# Substitutions in an antibody Fv against a DUF6858 family protein

The antibody covers a surface of helices, strands and loops on a DUF6858 family protein from Thauera sp. Nonpolar prolines and methionines lie there among acidic and basic side chains.

Target sequence: MQSKLLADKYPIHVLELAKNETEYAHLDDLLKAIEARAAADPTVRLIATFDHLSHTRQIGGEIRPDILAAKNLIFCFGVKLLDPAMMAVRPRSIGFAELPDRFVVSFLEAPMPEANRKMIEWVSALRKAA

Starting antibody: VH: QVQLQQSGPGLVKPSGTLSLTCAVSGASILDDVFWSWVRQSPGRGLEWIGGINSDGTTEYSPSLKSRVTMSVDQPKNQFSLHLTSVTAADTAVYYCARFRSRIMYWGQGTLVTVSS VL: DIQLTQSPSSLSVSVGDRVTITCRASQAISSLLAWYQQKPGKAPKLLLYAADRLHSGVPSRFSGSGSGTDFTLTISSLQPEDFATYYCQHSWSGIFFGGGTKVEIK

The predicted pose of the binder on its target:
């Protein structure tokens, strides 16, 4: 998994996963696997899945032709809400994109080390054991 | 430009409470960052104590968590460290720091001595 | 806790030498490792992050490598201003620092 700056500005973690490097055949299988890991953590609240590709089509937006599917899993780590302005940075999301030959799984880095560790562990587990 | 200005007493009696405050200028305490404390003892290396984000969520070093609390004072744009039941082993230079995107920006450091 | 062990604890070297410092994590931490330089009486300064990414304004003689458990900081040709103590730091689970490596003039 790589750390990088999206648009030279936003720190993200990215896994590019060839379809032969994972046991999962479809984007929804990857998403369900992460969902199950998040559900097992009592400090995590699952919220929703968002189909970004269907959304972009419905509004007539431009889509790169090789993006076959795009979804977000939406969830939250927070167990406290002590500042109303925190709603600007919650909830969190892991994004999933399917290409002909691979998947791209990515998320924005959280400031809390434990939150980043959890998301990195969940996403890294999508790759087959050697 | 972000600046971190530390304040607090440089001398604390054994069994007392070490209390330090870090004033933030050039940025908001409400930024999506991890406001951190690190210490360095004279004969030792660096030790992370813990951190707090703007909503009061904390993560503390496992070795210190039973004695540590941290808080954010939004009106004053400050965050604070409290370490209870101090001993001579807690004598160190204490740094506040801004941790974001794996980058730590450090304050100037404050020597705190635990002595009778 | 994931411990970081730095080697060596100190080095006695000359200007122009190639310096190599190692940092070993007790468990895999991906590439979530940073290197800091500290001079006496000063706060540490960031050199590298994400194991091999050079921080803005840091001279290119500094480089980093590694992922997982074994990491290396290299100074290709030591300069007089490089005599300092160097720390590795991970942000995998909490934030932890290595014990430091003091680079001294021979």
């Amino acid at each position: 998994m790589q750390s990088k700056l999206l648009a030279d500005k936003y720190p993200i973690h990215v896994l590019e996963l060839a379809k032969n490097e994972t046991e999962y055949a479809h984007l929804d299988d990857l998403l369900k696997a992460i969902e199950a890991r998040a559900a097992a953590d009592p400090t995590v609240r699952l919220i929703a899945t968002f189909d970004h590709l269907s959304h972009t089509r419905q509004i007539g937006g431009e889509i790169r032709p090789d993006i076959l599917a795009a979804k977000n899993l939406i969830f939250c780590f927070g167990v406290k809400l002590l500042d109303p302005a925190m709603m600007a940075v919650r909830p969190r999301s892991i994004g999933f994109a399917e290409l002909p030959d691979r998947f791209v799984v990515s998320f924005l880095e959280a400031p809390m080390p434990e939150a980043n560790r959890k998301m990195i562990e969940w996403v890294s587990a999508l790759r087959k054991a050697a | 430009q972000v600046q971190l200005q530390q304040s607090g007493p440089g001398l604390v009696k054994p069994s007392g409470t070490l209390s330090l405050t870090c004033a933030v200028s050039g940025a908001s305490i409400l930024d999506d960052v991890f406001w951190s404390w690190v210490r360095q003892s004279p004969g030792r290396g660096l030790e992370w104590i813990g951190g707090i984000n703007s909503d009061g969520t904390t993560e503390y070093s496992p070795s210190l968590k039973s004695r540590v609390t941290m808080s954010v004072d939004q009106p004053k744009n400050q965050f604070s460290l409290h370490l209870t039941s101090v001993t001579a082993a807690d004598t160190a230079v204490y740094y506040c720091a801004r941790f974001r995107s794996r980058i730590m920006y450090w304050g100037q450091g404050t020597l705190v001595t635990v002595s009778s | 806790d994931i411990q970081l062990t730095q080697s060596p604890s100190s080095l006695s070297v000359s200007v122009g030498d190639r310096v190599t410092i190692t940092c070993r994590a007790s468990q895999a931490i991906s590439s979530l490792l940073a290197w800091y330089q500290q001079k006496p009486g000063k706060a540490p300064k960031l050199l590298l992050y994400a194991a091999d990414r050079l921080h803005s304004g840091v001279p290119s003689r500094f480089s980093g490598s590694g992922s997982g458990t074994d990491f290396t900081l290299t100074i290709s040709s030591l300069q007089p201003e490089d005599f300092a103590t160097y720390y590795c730091q991970h942000s995998w689970s909490g934030i932890f620092f290595g014990g430091g490596t003091k680079v001294e003039i021979k």

All structures and binding effects here are computed rather than measured, so they may be mistaken.

Antibody residues carry H: for the heavy chain or L: for the light chain, numbered sequentially along each, and target residues have no prefix. Each variant is built from and compared with the reference, the best design so far.

## H:glutamate 59 to glutamine and L:serine 93 to glycine

Predicted binding is improved, and this variant becomes the reference. In CDR-H2, H:Glu59 hydrogen-bonds to the backbone of Glu114 but brings two negative charges together. Neutral glutamine keeps the bond, probably relieving repulsion. In CDR-L3, L:Gly93 grazes Pro113, Glu114 and Arg117, where serine brushes only Arg117.

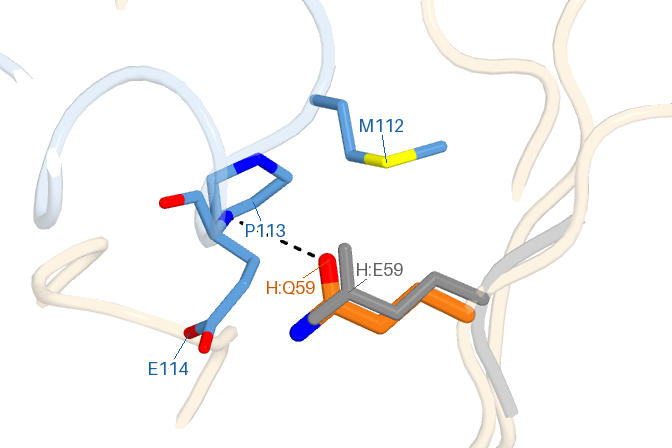
H:glutamate 59 (gray) to glutamine (orange), with target residues Met112, Pro113 and Glu114 in blue. The close-ups each come from a single predicted structure, whose polar contacts are dashed; the description keeps to bonds found in a majority of the models.

## H:arginine 102 to leucine and L:glycine 93 to methionine

Predicted affinity decreases, so the reference stays. H:Arg102 in CDR-H3 forms a salt bridge with Glu109 and a hydrogen bond to Ser3, which a leucine side chain cannot replace. The variant cannot be placed reliably on the target, leaving the part played by each substitution unclear.

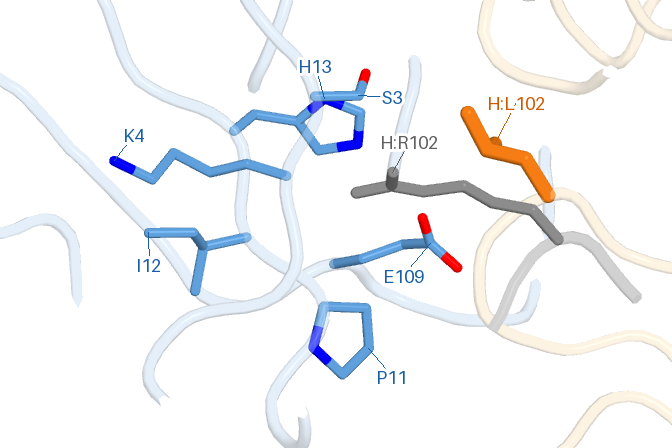
H:arginine 102 to leucine, shown with Ser3, His13 and Glu109.

## H:serine 54 to glycine, H:threonine 57 to aspartate and H:serine 101 to proline

The predicted effect is positive, and all three are carried forward. In CDR-H2, H:Asp57 keeps threonine's contact with Met112 and adds a salt bridge to Lys80, while H:Gly54 gives up a faint contact with Met86. In CDR-H3, proline rests against Glu109 instead of serine's partner, Pro11. The new charge pair or a stiffer loop could each help.

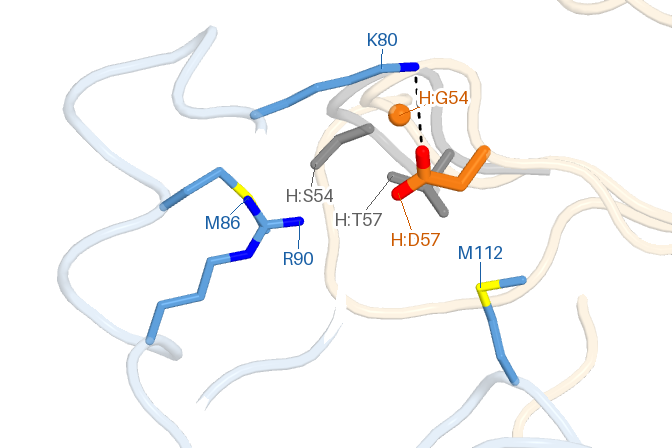
H:threonine 57 to aspartate and H:serine 54 to glycine, with Lys80, Met86 and Met112.

## H:phenylalanine 34 to leucine and H:asparagine 53 to leucine

Predicted affinity increases, giving a new reference. H:Leu34 in CDR-H1 covers Pro111, Met112 and Pro113, as phenylalanine does. In CDR-H2, H:Leu53 lies against Pro111 and Met112, where asparagine only skims Met112. Leucines plausibly suit this nonpolar stretch. Nearby, H:Asp57 now pairs with Arg90, and H:Gln59 meets Pro113.

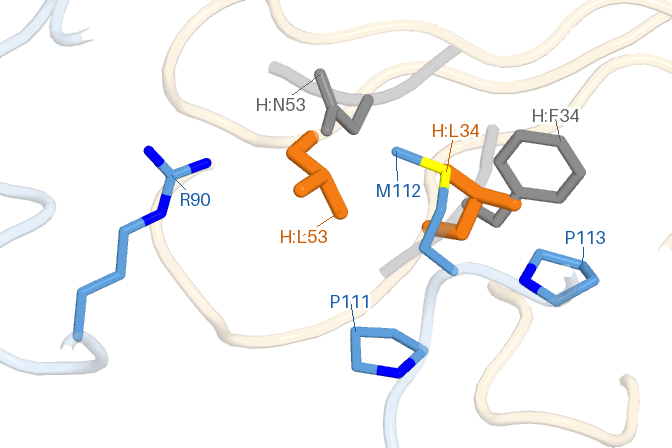
H:phenylalanine 34 to leucine and H:asparagine 53 to leucine, with Pro111, Met112 and Pro113.

## H:leucine 53 to asparagine, H:aspartate 57 to asparagine and H:arginine 100 to leucine

Predicted binding is reduced, and none is kept. H:Asn53 loses Pro111, neutral H:Asn57 loses the salt bridge to Arg90, and H:Leu100 in CDR-H3 lacks arginine's contact with Pro11. Gains elsewhere, including a bridge from H:Asp32 to Arg90, apparently do not compensate.

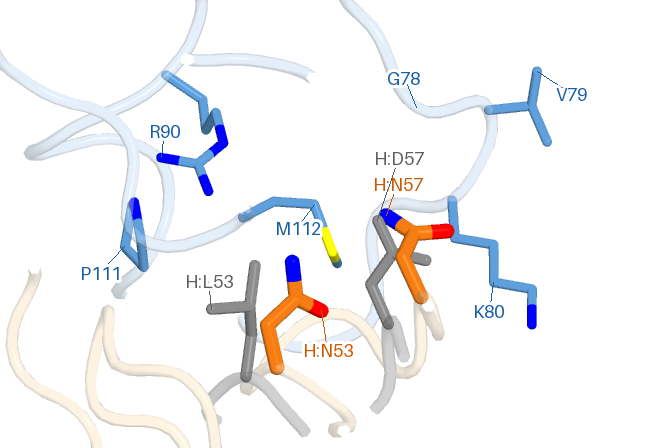
H:aspartate 57 to asparagine and H:leucine 53 to asparagine, with Arg90, Pro111 and Met112.

## H:glycine 54 to valine, H:arginine 100 to phenylalanine and L:glycine 93 to arginine

The predicted effect is strongly negative, and the reference stands. L:Arg93 presses a positive charge against Arg117, a likely source of repulsion. H:Phe100 loses Pro11. H:Val54 reaches Met86, but H:Asp55 loses its own contact there, and H:Asp57 parts from Arg90.

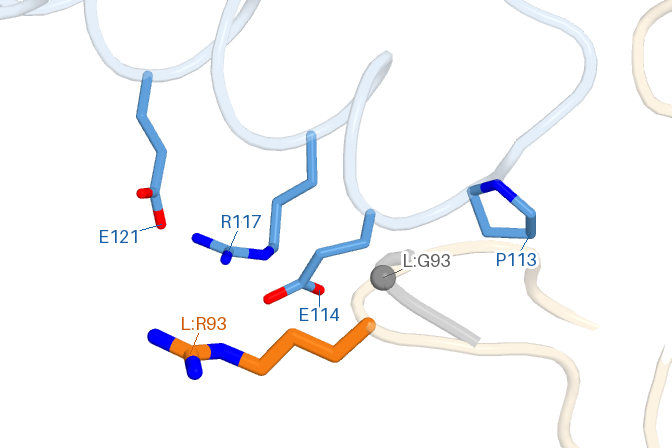
L:glycine 93 to arginine, shown with Glu114, Arg117 and Glu121.

## H:aspartate 32 to glutamate, H:leucine 34 to glutamate and L:arginine 53 to valine

Predicted affinity decreases sharply, and the variant is dropped. In the reference, H:Asp32 in CDR-H1 pairs with Arg92, while L:Arg53 in CDR-L2 hydrogen-bonds to the Ser3 backbone and lies along Lys4 and Leu5. No dependable bound structure emerges for the variant. Disturbing these contacts may be costly, as may replacing nonpolar H:Leu34 with a charge.

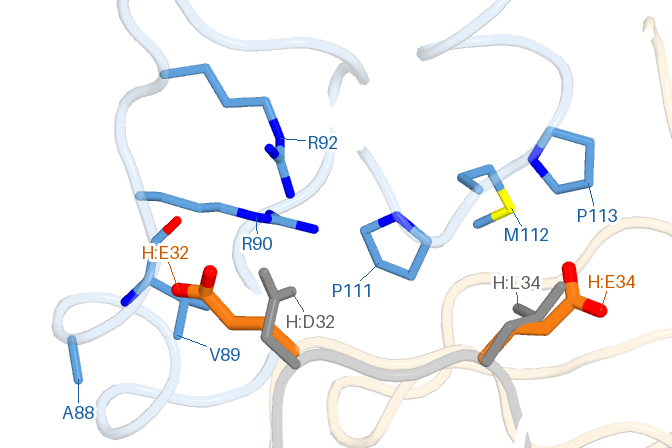
H:aspartate 32 to glutamate and H:leucine 34 to glutamate, overlaid on the reference pose with Arg92, Pro111 and Met112.

## H:leucine 34 to arginine

This substitution alone greatly reduces predicted binding, so leucine stays. Arginine's placement is uncertain, but the site faces Pro111, Met112 and Pro113, whose side chains offer no partner for a charge. Together with the glutamate variant, this suggests a need for a nonpolar residue.

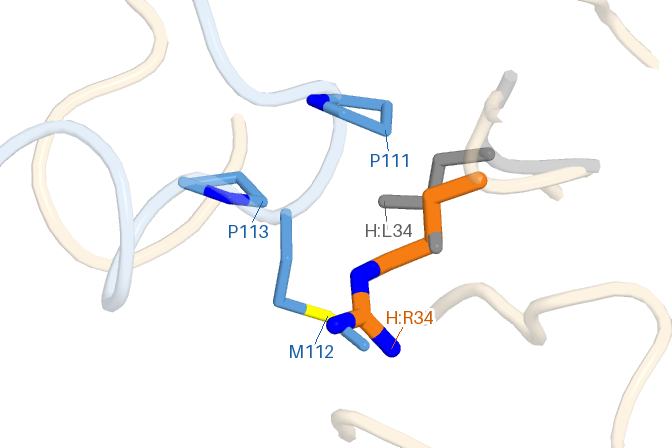
H:leucine 34 to arginine, overlaid on the reference pose with Pro111, Met112 and Pro113.

## H:leucine 30 to serine and H:aspartate 57 to lysine

A large decrease in predicted affinity rules out this pair. H:Leu30 in CDR-H1 only brushes Asp83, whereas H:Asp57 pairs with Arg90. Lysine could be repelled by Arg90 and Lys80, though the modelled complex is too uncertain to show this.

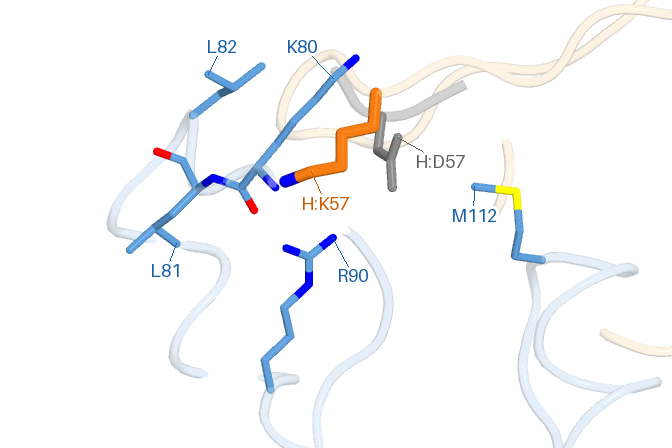
H:aspartate 57 to lysine, overlaid on the reference pose with Lys80, Arg90 and Met112.

## H:aspartate 55 to phenylalanine and H:proline 101 to leucine

The predicted effect is negative, and neither is retained. In CDR-H2, H:Phe55 keeps Met86 and adds Asp83 and Ala85, but forfeits aspartate's salt bridge with Arg90. H:Leu101 contacts Pro11 instead of Glu109, and H:Asp32 loses its bridge to Arg92. The lost charge pairs may outweigh the added packing.

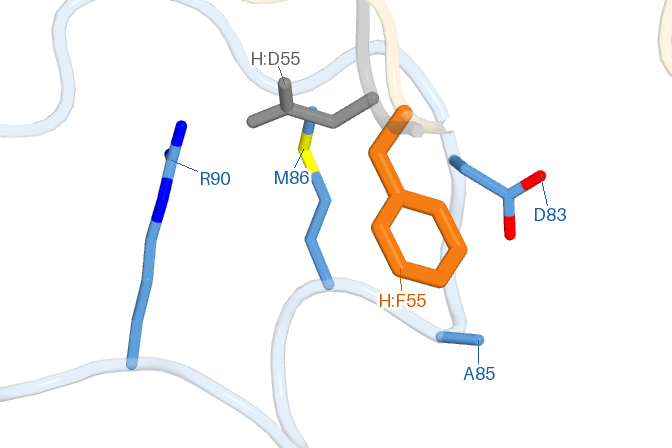
H:aspartate 55 to phenylalanine, with Asp83, Ala85, Met86 and Arg90.

## H:aspartate 55 to phenylalanine and H:phenylalanine 99 to glutamine

Predicted binding is again reduced, leaving the reference in place. H:Phe55 reaches Val89 as well, but still cannot form the bridge to Arg90. In CDR-H3, H:Gln99 scarcely reaches Pro113, against which phenylalanine rests. Both H:Phe55 variants point toward keeping aspartate, although neither isolates that substitution.

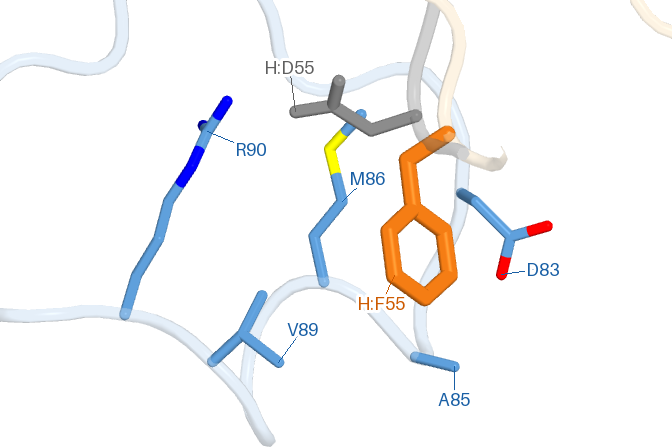
H:aspartate 55 to phenylalanine, with Met86, Val89 and Arg90.

## L:glycine 93 to serine

Restoring the starting residue decreases predicted affinity, so glycine remains. Both residues graze Pro113, Glu114 and Arg117, and the contacts do not explain the difference. Glycine may allow a backbone shape that suits CDR-L3.

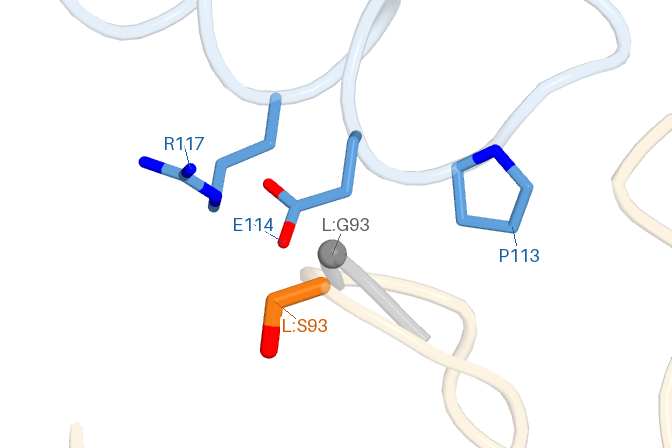
L:glycine 93 to serine, with Pro113, Glu114 and Arg117.

## L:tryptophan 92 to aspartate and L:glycine 94 to asparagine

Predicted binding is greatly reduced, and both CDR-L3 substitutions are discarded. The broad ring of L:Trp92 covers Arg117, Ile120 and Glu121 on a helix, while small, charged aspartate makes only glancing contacts. Losing that cover probably matters, though L:Asn94 also lacks glycine's faint contact with Pro113, and H:Asp57 loses Arg90.

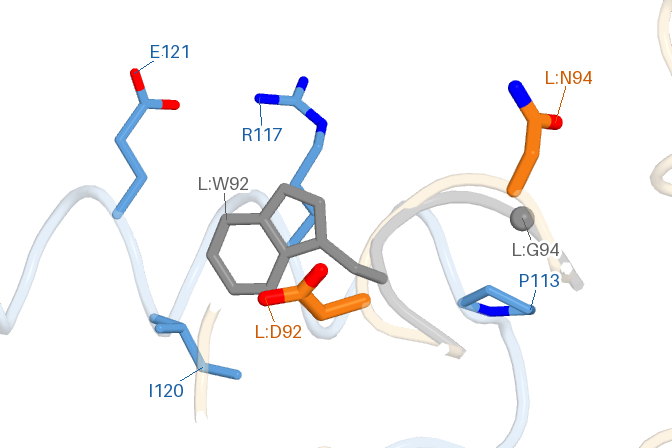
L:tryptophan 92 to aspartate and L:glycine 94 to asparagine, with Pro113, Arg117, Ile120 and Glu121.

## L:serine 31 to aspartate

Predicted affinity increases, and the variant becomes the reference. Serine at this CDR-L1 position has no consistent partner. Aspartate sits against Gln2 and Ser3 and hydrogen-bonds to both the backbone and side chain of Ser3, probably securing the target's N-terminal strand. Elsewhere, H:Arg100 gains a hydrogen bond to the Glu109 backbone, and H:Asp57 pairs with Lys80 instead of Arg90.

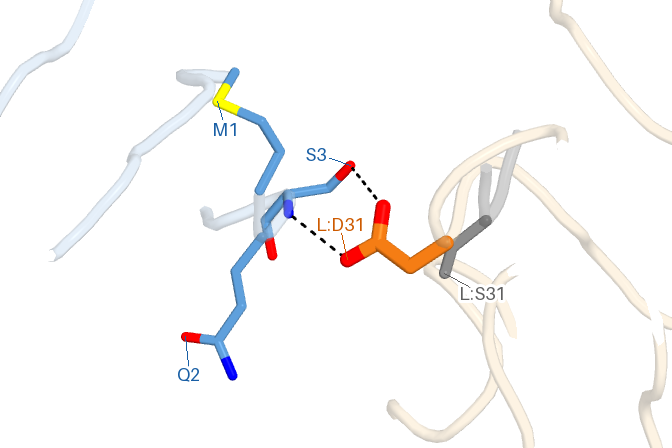
L:serine 31 to aspartate, with Met1, Gln2 and Ser3.

## L:leucine 32 to tyrosine and L:serine 91 to arginine

This pair has a strongly negative predicted effect and is set aside. L:Tyr32 in CDR-L1 keeps leucine's contact with Ile120, reaches Ser3 and hydrogen-bonds to His13. L:Arg91 in CDR-L3 trades a light touch on Pro113 for a salt bridge with Glu109. Although L:Trp92 loses Glu121, the contacts do not readily explain so large a decline.

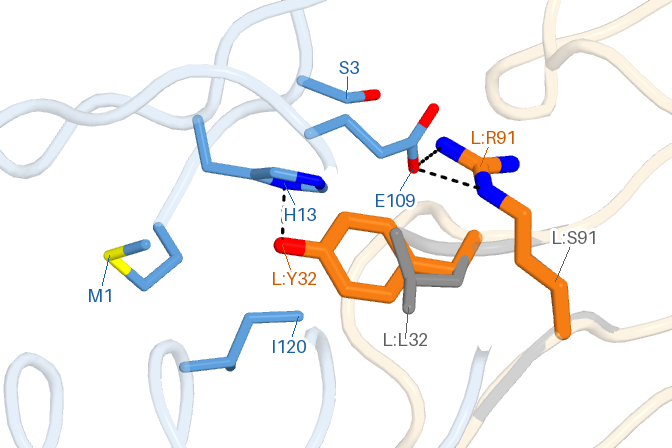
L:leucine 32 to tyrosine and L:serine 91 to arginine, with Ser3, His13, Glu109 and Ile120.

## H:aspartate 57 to isoleucine and L:leucine 32 to asparagine

Predicted affinity decreases steeply, so the reference is kept. H:Ile57 retains Met112 but loses the salt bridge to Lys80, and polar L:Asn32 leaves Ile120. The antibody also shifts on the target, separating L:Trp92 from Arg117 and L:Asp31 from the Ser3 backbone. Either substitution could drive this rearrangement.

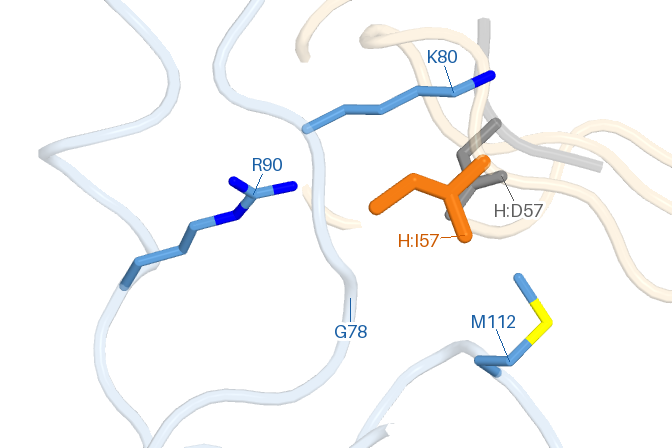
H:aspartate 57 to isoleucine, with Lys80, Arg90 and Met112.

## The final design

The best design is the variant that introduces L:Asp31. It also carries H:Leu34, H:Leu53, H:Gly54, H:Asp57, H:Gln59, H:Pro101 and L:Gly93. Its predicted binding is greatly improved over the start, and its interface is modelled with confidence.

Final antibody: VH: QVQLQQSGPGLVKPSGTLSLTCAVSGASILDDVLWSWVRQSPGRGLEWIGGILGDGDTQYSPSLKSRVTMSVDQPKNQFSLHLTSVTAADTAVYYCARFRPRIMYWGQGTLVTVSS VL: DIQLTQSPSSLSVSVGDRVTITCRASQAISDLLAWYQQKPGKAPKLLLYAADRLHSGVPSRFSGSGSGTDFTLTISSLQPEDFATYYCQHSWGGIFFGGGTKVEIK

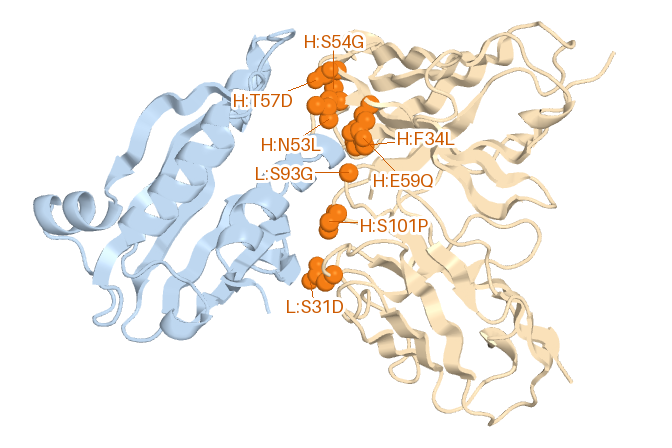
The final complex, with the target pale blue, the antibody pale orange and the side chains that differ from the start as orange spheres.

## What this target wants from a binder

The predictions favor nonpolar cover in two places: H:Leu34 and H:Leu53 over the stretch from Pro111 to Pro113, and L:Trp92 and L:Leu32 against the helix bearing Ile120. They also favor aspartates at H:32, H:55 and H:57, facing Arg92, Arg90 and Lys80.

The preferred polar contacts come from neutral H:Gln59 beside Glu114 and from L:Asp31 at Ser3. Glycine is favored at L:93, as is keeping H:Arg100, H:Pro101 and H:Arg102 near Glu109. Single substitutions support the choices at H:34, L:31 and L:93, while the rest are inferred from combined changes.

The predictions argue against a charge at H:34, positive side chains beside the target's basic residues, and trading salt bridges for nonpolar bulk. Added contacts alone are no assurance of higher predicted affinity, as L:Tyr32 with L:Arg91 shows.